# A minibinder for a Paenibacillaceae transcriptional regulator

The surface covered by this binder was a patch of helices and loops on a transcriptional regulator from Paenibacillaceae. It offered a cluster of basic side chains, several glutamates, and an exposed phenylalanine among polar neighbours.

The target sequence was: MTDKEILLRIGARLRDLRKEKGLTQEALGEKGGFHFSYIGQIERGEKNVALLNLAKIAEALEVDISQLFTYTSVGSNEESEADLQEIMHMLEQQNPQQIAMAKNVLKAIFNNK

The starting design, a helical minibinder of 88 residues, was: SISLKDAKEILEEAMKVIEKVPNKKRLLRKARFLLENAELIVKNPKLRELIAYLGEVVEENEEDGKEDDIEDALDNLEAEVKKVKAAQ

The two are predicted to dock like this:
Amino acid sequence: MTDKEILLRIGARLRDLRKEKGLTQEALGEKGGFHFSYIGQIERGEKNVALLNLAKIAEALEVDISQLFTYTSVGSNEESEADLQEIMHMLEQQNPQQIAMAKNVLKAIFNNK
Amino acid sequence: SISLKDAKEILEEAMKVIEKVPNKKRLLRKARFLLENAELIVKNPKLRELIAYLGEVVEENEEDGKEDDIEDALDNLEAEVKKVKAAQ
């Protein structure tokens, strides 16, 4: 994944989160202590944004900083996202005992050492 | 600083781009609202910065995502115009 692609994905995710919160770029900038044009440059992938500035933006959005990286994470392609959605739907219809069992199975798979 | 003529030209150029997008009716309404308030825009320092930002976005050569960039710039302007008018 290229440097430009990383910046574009972080920017696209920031734009989506900002819009979900009902904020303009100007409003987010005011909350985070940044000029609106800086927010716009980040969202367009035009800035190599410092990690601590991302942390301030995440705080202003009231989200975990990890949410800004969801489009860059390993397995963030369309296929992985579809699989995660399918798994979510399967679990939503289960009772608490079945969900707890599914959790334990997943722990065994990922913590199998 | 930005003249009244420049502000109107920027909004008119944005409208030309908007005419090509699926949600154009909503975006055109925002652009017309801003056009009606162009004199306020050129007299207020923050609004001058926001209209200049729209001008930069409109002049970009990249076509992908340009309508989203214009919408964001229009939203910045619309929200601030409404805020300034409410304070009067």

The binder met this surface with its third and fourth helices. Each mutant carried two binder mutations, chosen by a script, and was compared with the incumbent, the best design up to that point. Every structure, and every gain, loss or lack of effect, was estimated by computation rather than measured.

## The aromatic contact and its surroundings

The first mutant changed Y to E at position 53 and D to H at position 72. On helix 3, Y53 had rested against target F36 and S37 and hydrogen bonded to Q25 and R44. On helix 4, D72 had formed salt bridges with target R15, R18 and K19. The pair was predicted to be harmful. No reliable binding mode emerged, plausibly because both aromatic packing and charge pairing had been removed.

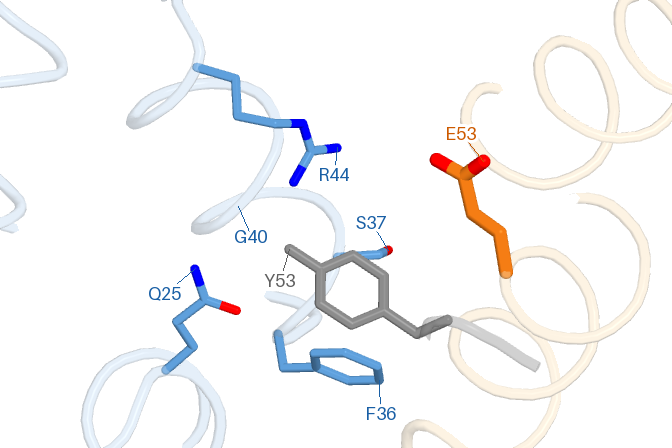
Y to E at position 53, with the old side chain in gray, the new one in orange, and target Q25, F36, S37 and R44 in blue. The close-ups each come from a single predicted structure, whose polar contacts are dashed; the description keeps to bonds found in a majority of the models.

Next came K to R at position 46 and K to Y at position 83. K46, on helix 3, had made a salt bridge with target E26, while K83 had no lasting contact. This mutant underperformed in silico, and its placement was uncertain. Arginine preserved the positive charge at 46, so the known contacts offered no simple explanation.

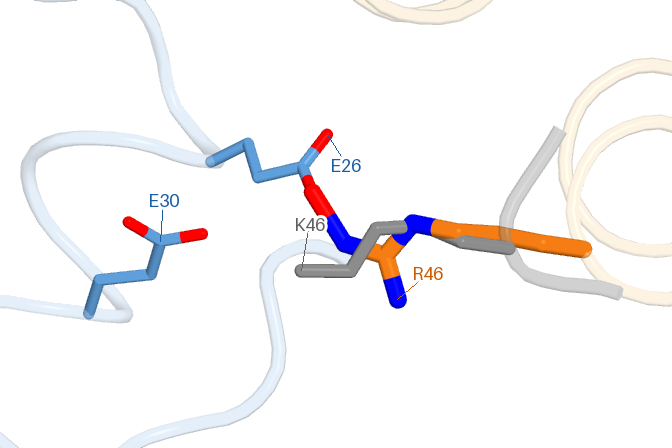
K to R at position 46, with target E26 and E30.

Two loop mutations followed, N to V at position 44 and E to Y at position 63. Neither original residue had steadily touched the target. Together they were expected to reduce affinity, and the complex could not be modelled with confidence. An effect on loop shape was possible, since valine tolerates fewer backbone conformations than asparagine.

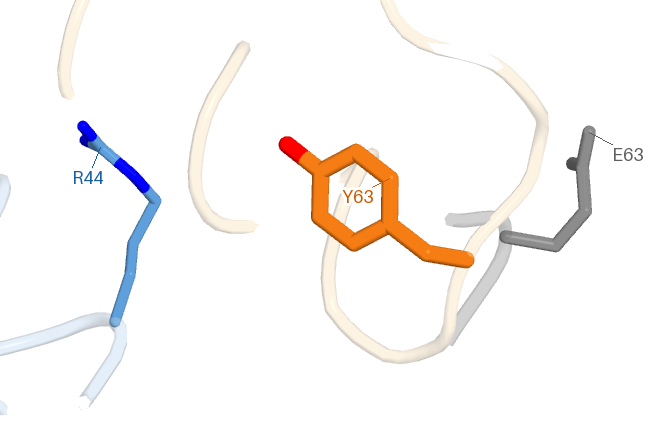
E to Y at position 63, with target R44.

## Helix 4 and the basic cluster

Another mutant combined D to I at position 72 with N to Y at position 76. D72 had faced the target's basic cluster, and N76, one turn along, had hydrogen bonded to target Q25 and the backbone of Q25 and E26. The combination was predicted to be deleterious. It gave no dependable pose, perhaps because bulkier, more hydrophobic side chains could not reproduce that polar network.

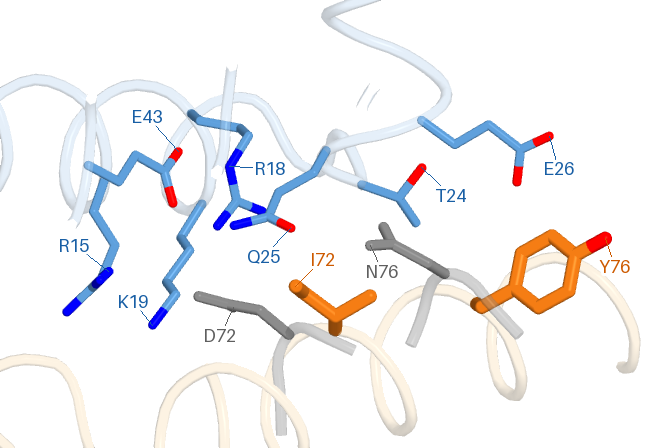
D to I at position 72 and N to Y at position 76, with target R15, R18, K19, Q25 and E26.

D to T at position 72 was then paired with E to A at position 80. D72 had bridged to the basic cluster, whereas E80 had sat near the like charge of target E26. The mutant was predicted to bind more weakly and could not be placed reliably. Any relief from repulsion at 80 was probably outweighed by the missing carboxylate at 72.

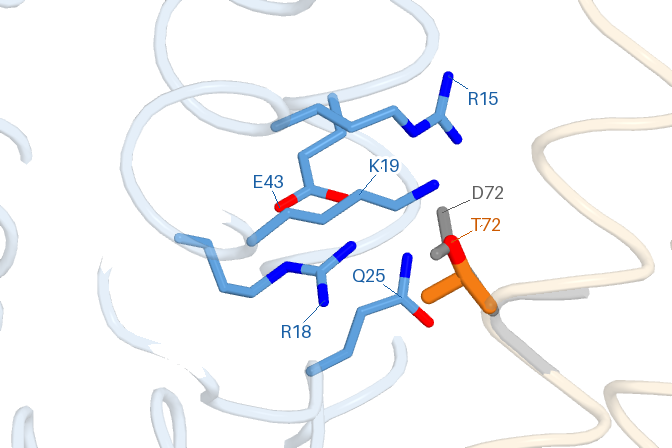
D to T at position 72, laid onto the incumbent's pose, with target R15, R18 and K19.

## Across helices 3 and 4

The next mutations were Y to W at position 53 and D to L at position 75. Y53 had combined packing on target F36 and S37 with hydrogen bonding, while D75 had only grazed target T24. The changes were predicted to be harmful, leaving the binding mode unresolved. Tryptophan, though aromatic, is larger and lacks the hydroxyl, so it may have fitted poorly, although the leucine could also have contributed.

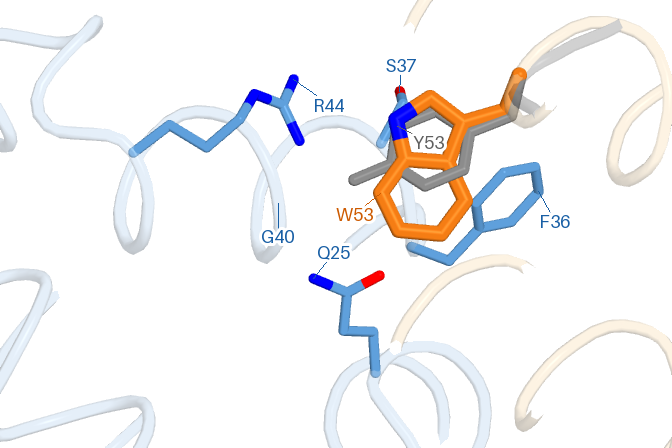
Y to W at position 53, overlaid on the incumbent's pose, with target Q25, F36, S37 and R44.

V to A at position 57 came with D to N at position 69. V57 had brushed target R44, and D69 had leaned on that arginine while forming a salt bridge with target R15. These mutations were expected to reduce affinity. No convincing complex was obtained. The amide gave up a charge and the alanine shortened a side chain, and either might have loosened the hold around these arginines.

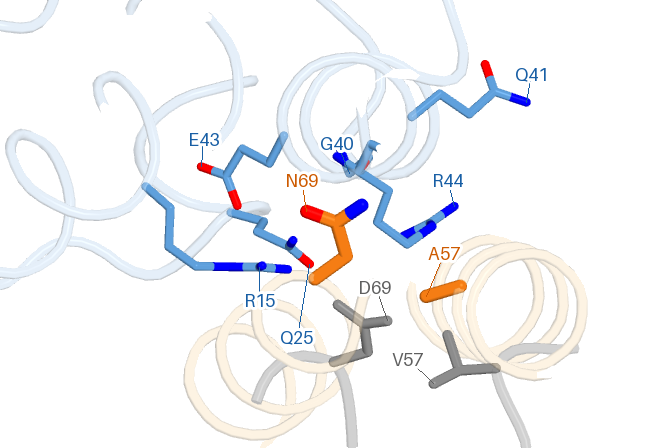
D to N at position 69 and V to A at position 57, placed on the incumbent's pose, with target R15 and R44.

Then came L to K at position 50 and D to N at position 72. L50 had packed against target F36, and D72 had paired with the basic cluster. The mutant underperformed in silico, without a well-defined pose. Asparagine nearly matches aspartate in shape, which suggested that charge mattered at 72, but a lysine beside the target's phenylalanine was another possible cost.

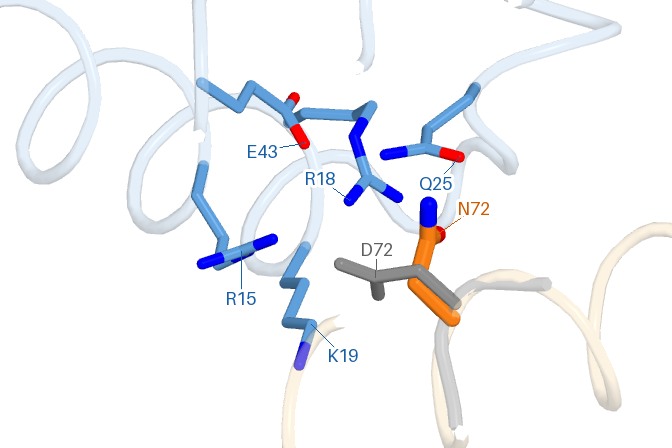
D to N at position 72, laid onto the incumbent's pose, with target R15, R18 and K19.

The following mutant changed R to K at position 32, on helix 2, and L to F at position 54, on helix 3. Neither residue had made a persistent target contact. The pair was predicted to be neutral. The replacements also stayed clear of the target, which probably explained the result, and the starting design remained the incumbent.

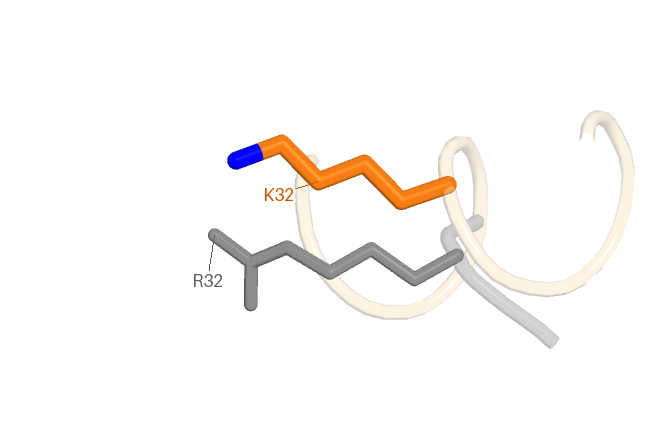
R to K at position 32, with no target residue close enough to be drawn.

V to I at position 57 was combined with E to D at position 63. The valine had only just reached target R44, and the loop glutamate had no steady partner. This mutant was predicted to bind much more tightly and became the incumbent. I57 packed against target R44, D63 made no lasting contact, and binder E60 lost its salt bridge to R44. The extra carbon of isoleucine may have covered the arginine's aliphatic stem better, though its effect could not be separated from the loop change.

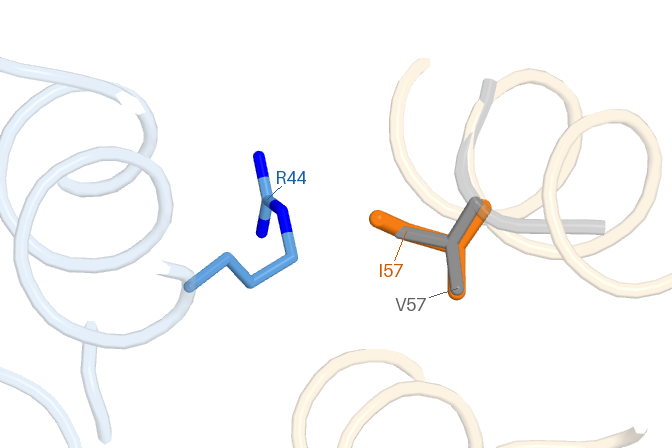
V to I at position 57, with target R44.

On that background came I to A at position 57 and D to L at position 72. I57 had lain against target R44, and D72 had kept its bridges to target R15, R18 and K19. The pair was predicted to be strongly deleterious. No trustworthy pose remained, consistent with losing packing at one site and presenting a hydrophobic group to positive charges at the other.

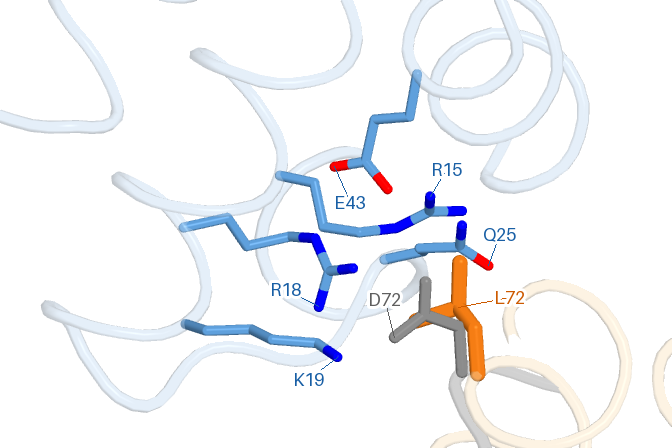
D to L at position 72, overlaid on the incumbent's pose, with target R15, R18 and K19.

Another mutant carried K to M at position 46 and Y to R at position 53. K46 had paired with target E26, and Y53 had contacted target Q25, F36, S37 and R44. The changes were expected to reduce affinity sharply, and the binder's position became uncertain. Methionine could not form the salt bridge, and the new arginine may have been repelled by target R44.

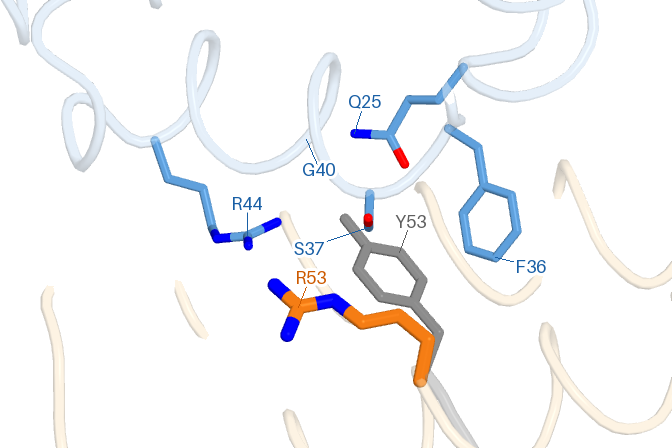
Y to R at position 53, placed on the incumbent's pose, with target Q25, F36, S37 and R44.

## The rim and the scaffold behind it

On helix 4, E to D at position 71 accompanied K to R at position 83. In the incumbent, these residues had made only glancing contact with target K19 and E26, respectively. The mutant underperformed badly in silico and yielded no reliable complex. Both charges were preserved, and such light contacts did not explain so large an effect.

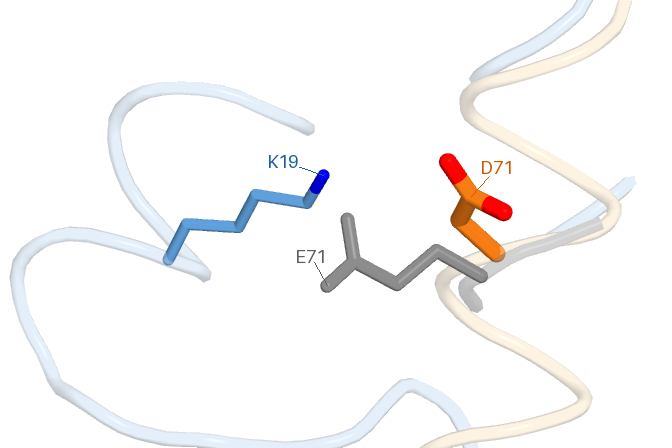
E to D at position 71, laid onto the incumbent's pose, with target K19.

Next were E to K at position 13, on helix 1, and G to P at position 65, in a loop. Neither site had engaged the target consistently. The pair was predicted to be beneficial, and both mutations were carried forward. The new residues made no steady contacts either, so the cause was presumably indirect. Proline might have stiffened the loop, or lysine might have improved the charge balance of an acidic binder.

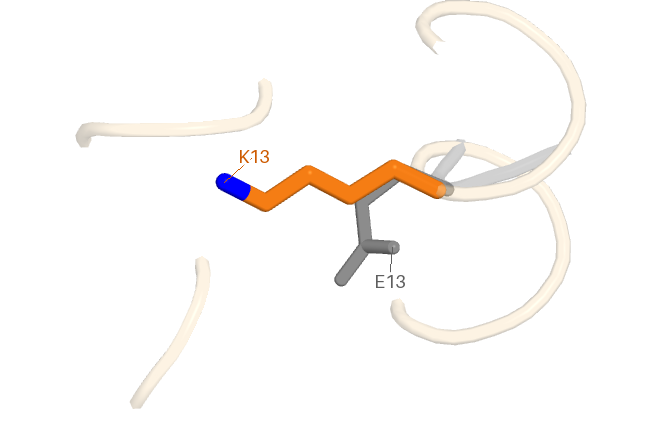
E to K at position 13, with no target residue near enough to appear.

L to K at position 50 was then tried with E to K at position 62. L50 had rested on target F36, while the loop residue E62 had no regular partner. This mutant was predicted to bind more weakly. Yet K50 still touched F36, packed against target E26 and formed a salt bridge with it, and binder D72 gained a hydrogen bond to target Q25. Stripping water from a partly buried lysine may have cost more than those contacts repaid, although position 62 could also have played a part.

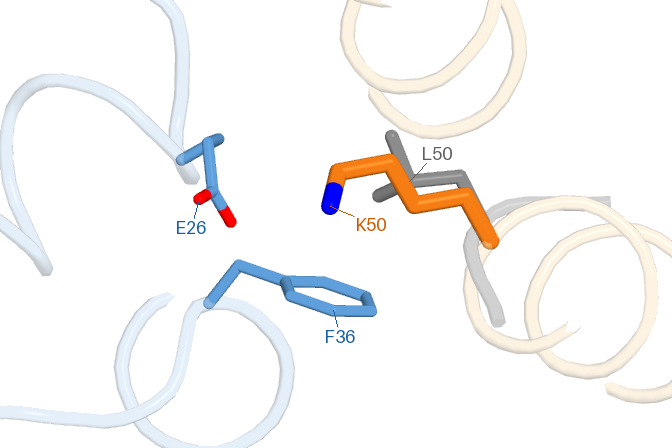
L to K at position 50, with target E26 and F36.

In helices 1 and 2, the next mutant changed M to F at position 15 and F to Y at position 33. Both sites had lacked sustained contact with the target. The mutations were predicted to be harmless but offered no clear gain, so the incumbent stayed. Neither new ring engaged the target, and the scaffold apparently accommodated both.

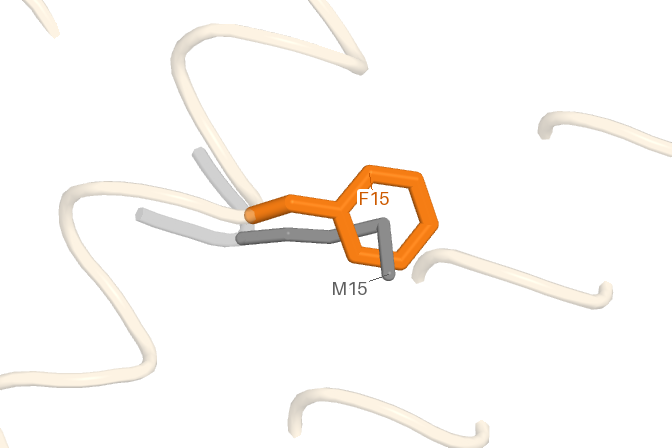
M to F at position 15, with no target residue within drawing range.

## The surface around target F36 and E26

E to Q at position 49 came with L to R at position 50. E49 had hydrogen bonded to target H35, and both residues had packed against target F36. The pair was predicted to be very harmful, and no clear binding mode was found. As with the lysine mutants, a positive charge at 50 may have suited the phenylalanine poorly, and glutamine could have altered the bond to the histidine.

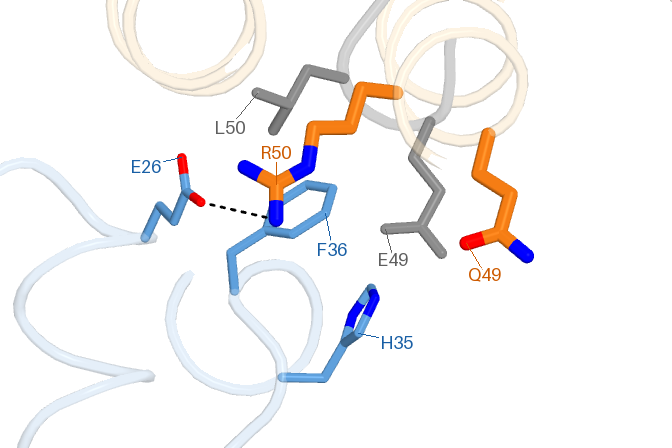
L to R at position 50 and E to Q at position 49, with target E26, H35 and F36.

E to K at position 62 then reappeared, this time with E to Y at position 80. Neither glutamate had a steady target contact in the incumbent, although E80 had been near target E26 in the starting design. The mutant outperformed the incumbent in silico and replaced it. Y80 packed against target E26, as binder L50 now did too, while K62 stayed out of contact. A neutral ring plausibly made a better neighbour for that glutamate than another acid, but neither mutation was tested alone.

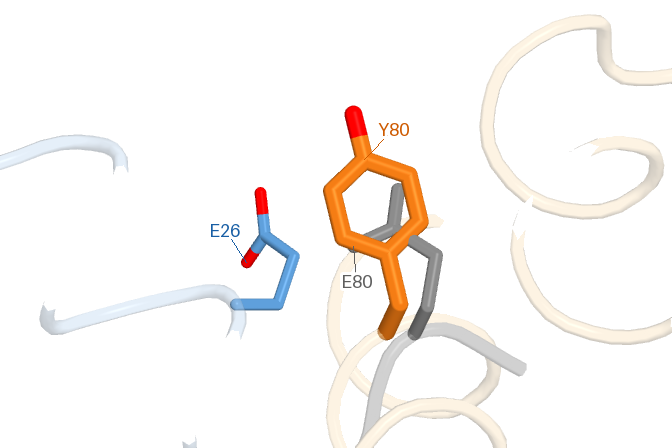
E to Y at position 80, with target E26.

E to V at position 49 was paired with Y to Q at position 53. Both original residues had touched target F36. E49 had also hydrogen bonded to target H35, while Y53 had packed against target S37 and bonded to R44. The mutations were expected to reduce affinity greatly. V49 and Q53 retained only the contact with F36, and added packing of binder K46 on target E26 and binder I57 on target R44 did not compensate. The lost hydrogen bonds and aromatic surface were the likely cause.

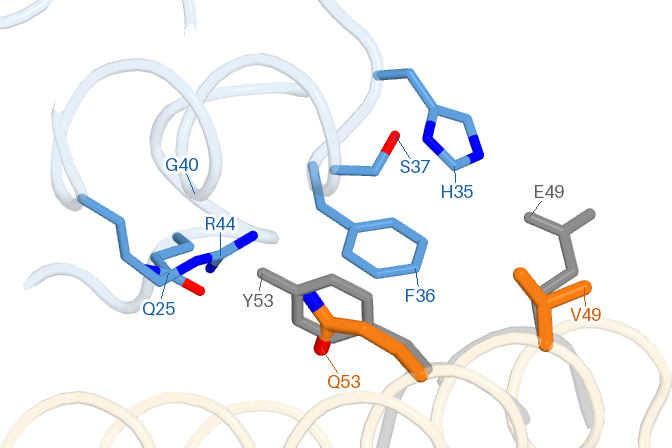
Y to Q at position 53 and E to V at position 49, with target H35, F36, S37 and R44.

## The whole interface

The best design overall combined V to I at position 57, E to D at 63, E to K at 13, G to P at 65, E to K at 62 and E to Y at 80. It was predicted to bind much more tightly than the starting design, with a confidently modelled interface.

Its sequence was: SISLKDAKEILEKAMKVIEKVPNKKRLLRKARFLLENAELIVKNPKLRELIAYLGEIVEENKDDPKEDDIEDALDNLEAYVKKVKAAQ

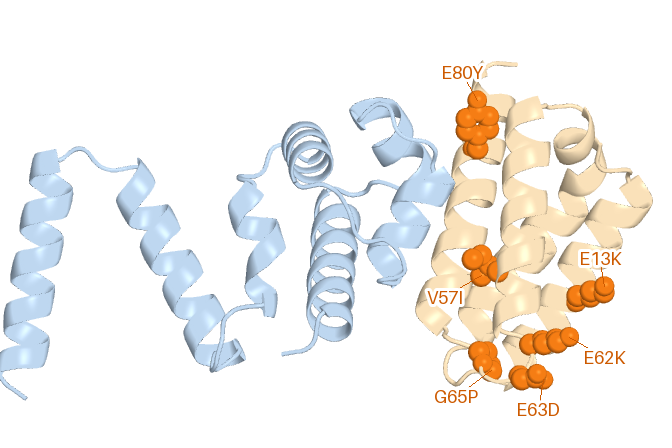
The final complex, with the target in pale blue, the binder in pale orange, and side chains that differ from the start as orange spheres.

On helix 4, the predictions favored acidic side chains facing the target's basic cluster. D72 paired with target R15, R18 and K19, supported by binder D69 at R15 and binder D68 at K19. Further along, the favored design offered the amide of N76 to target Q25 and the nearby backbone, and the neutral ring of Y80 to target E26.

On helix 3, they favored tyrosine at 53 and leucine at 50 against target F36, glutamate at 49 for target H35, and lysine at 46 for target E26 and E30. Isoleucine at 57 accompanied a large predicted gain, although its packing against target R44 did not persist in the best design.

The changes to avoid, by these predictions, were removing the negative charge at 72, replacing the tyrosine at 53, and putting a positive charge at 50. Every such mutant underperformed in silico, though always with a second mutation present. The favored designs kept those central residues and varied the rim and scaffold around them.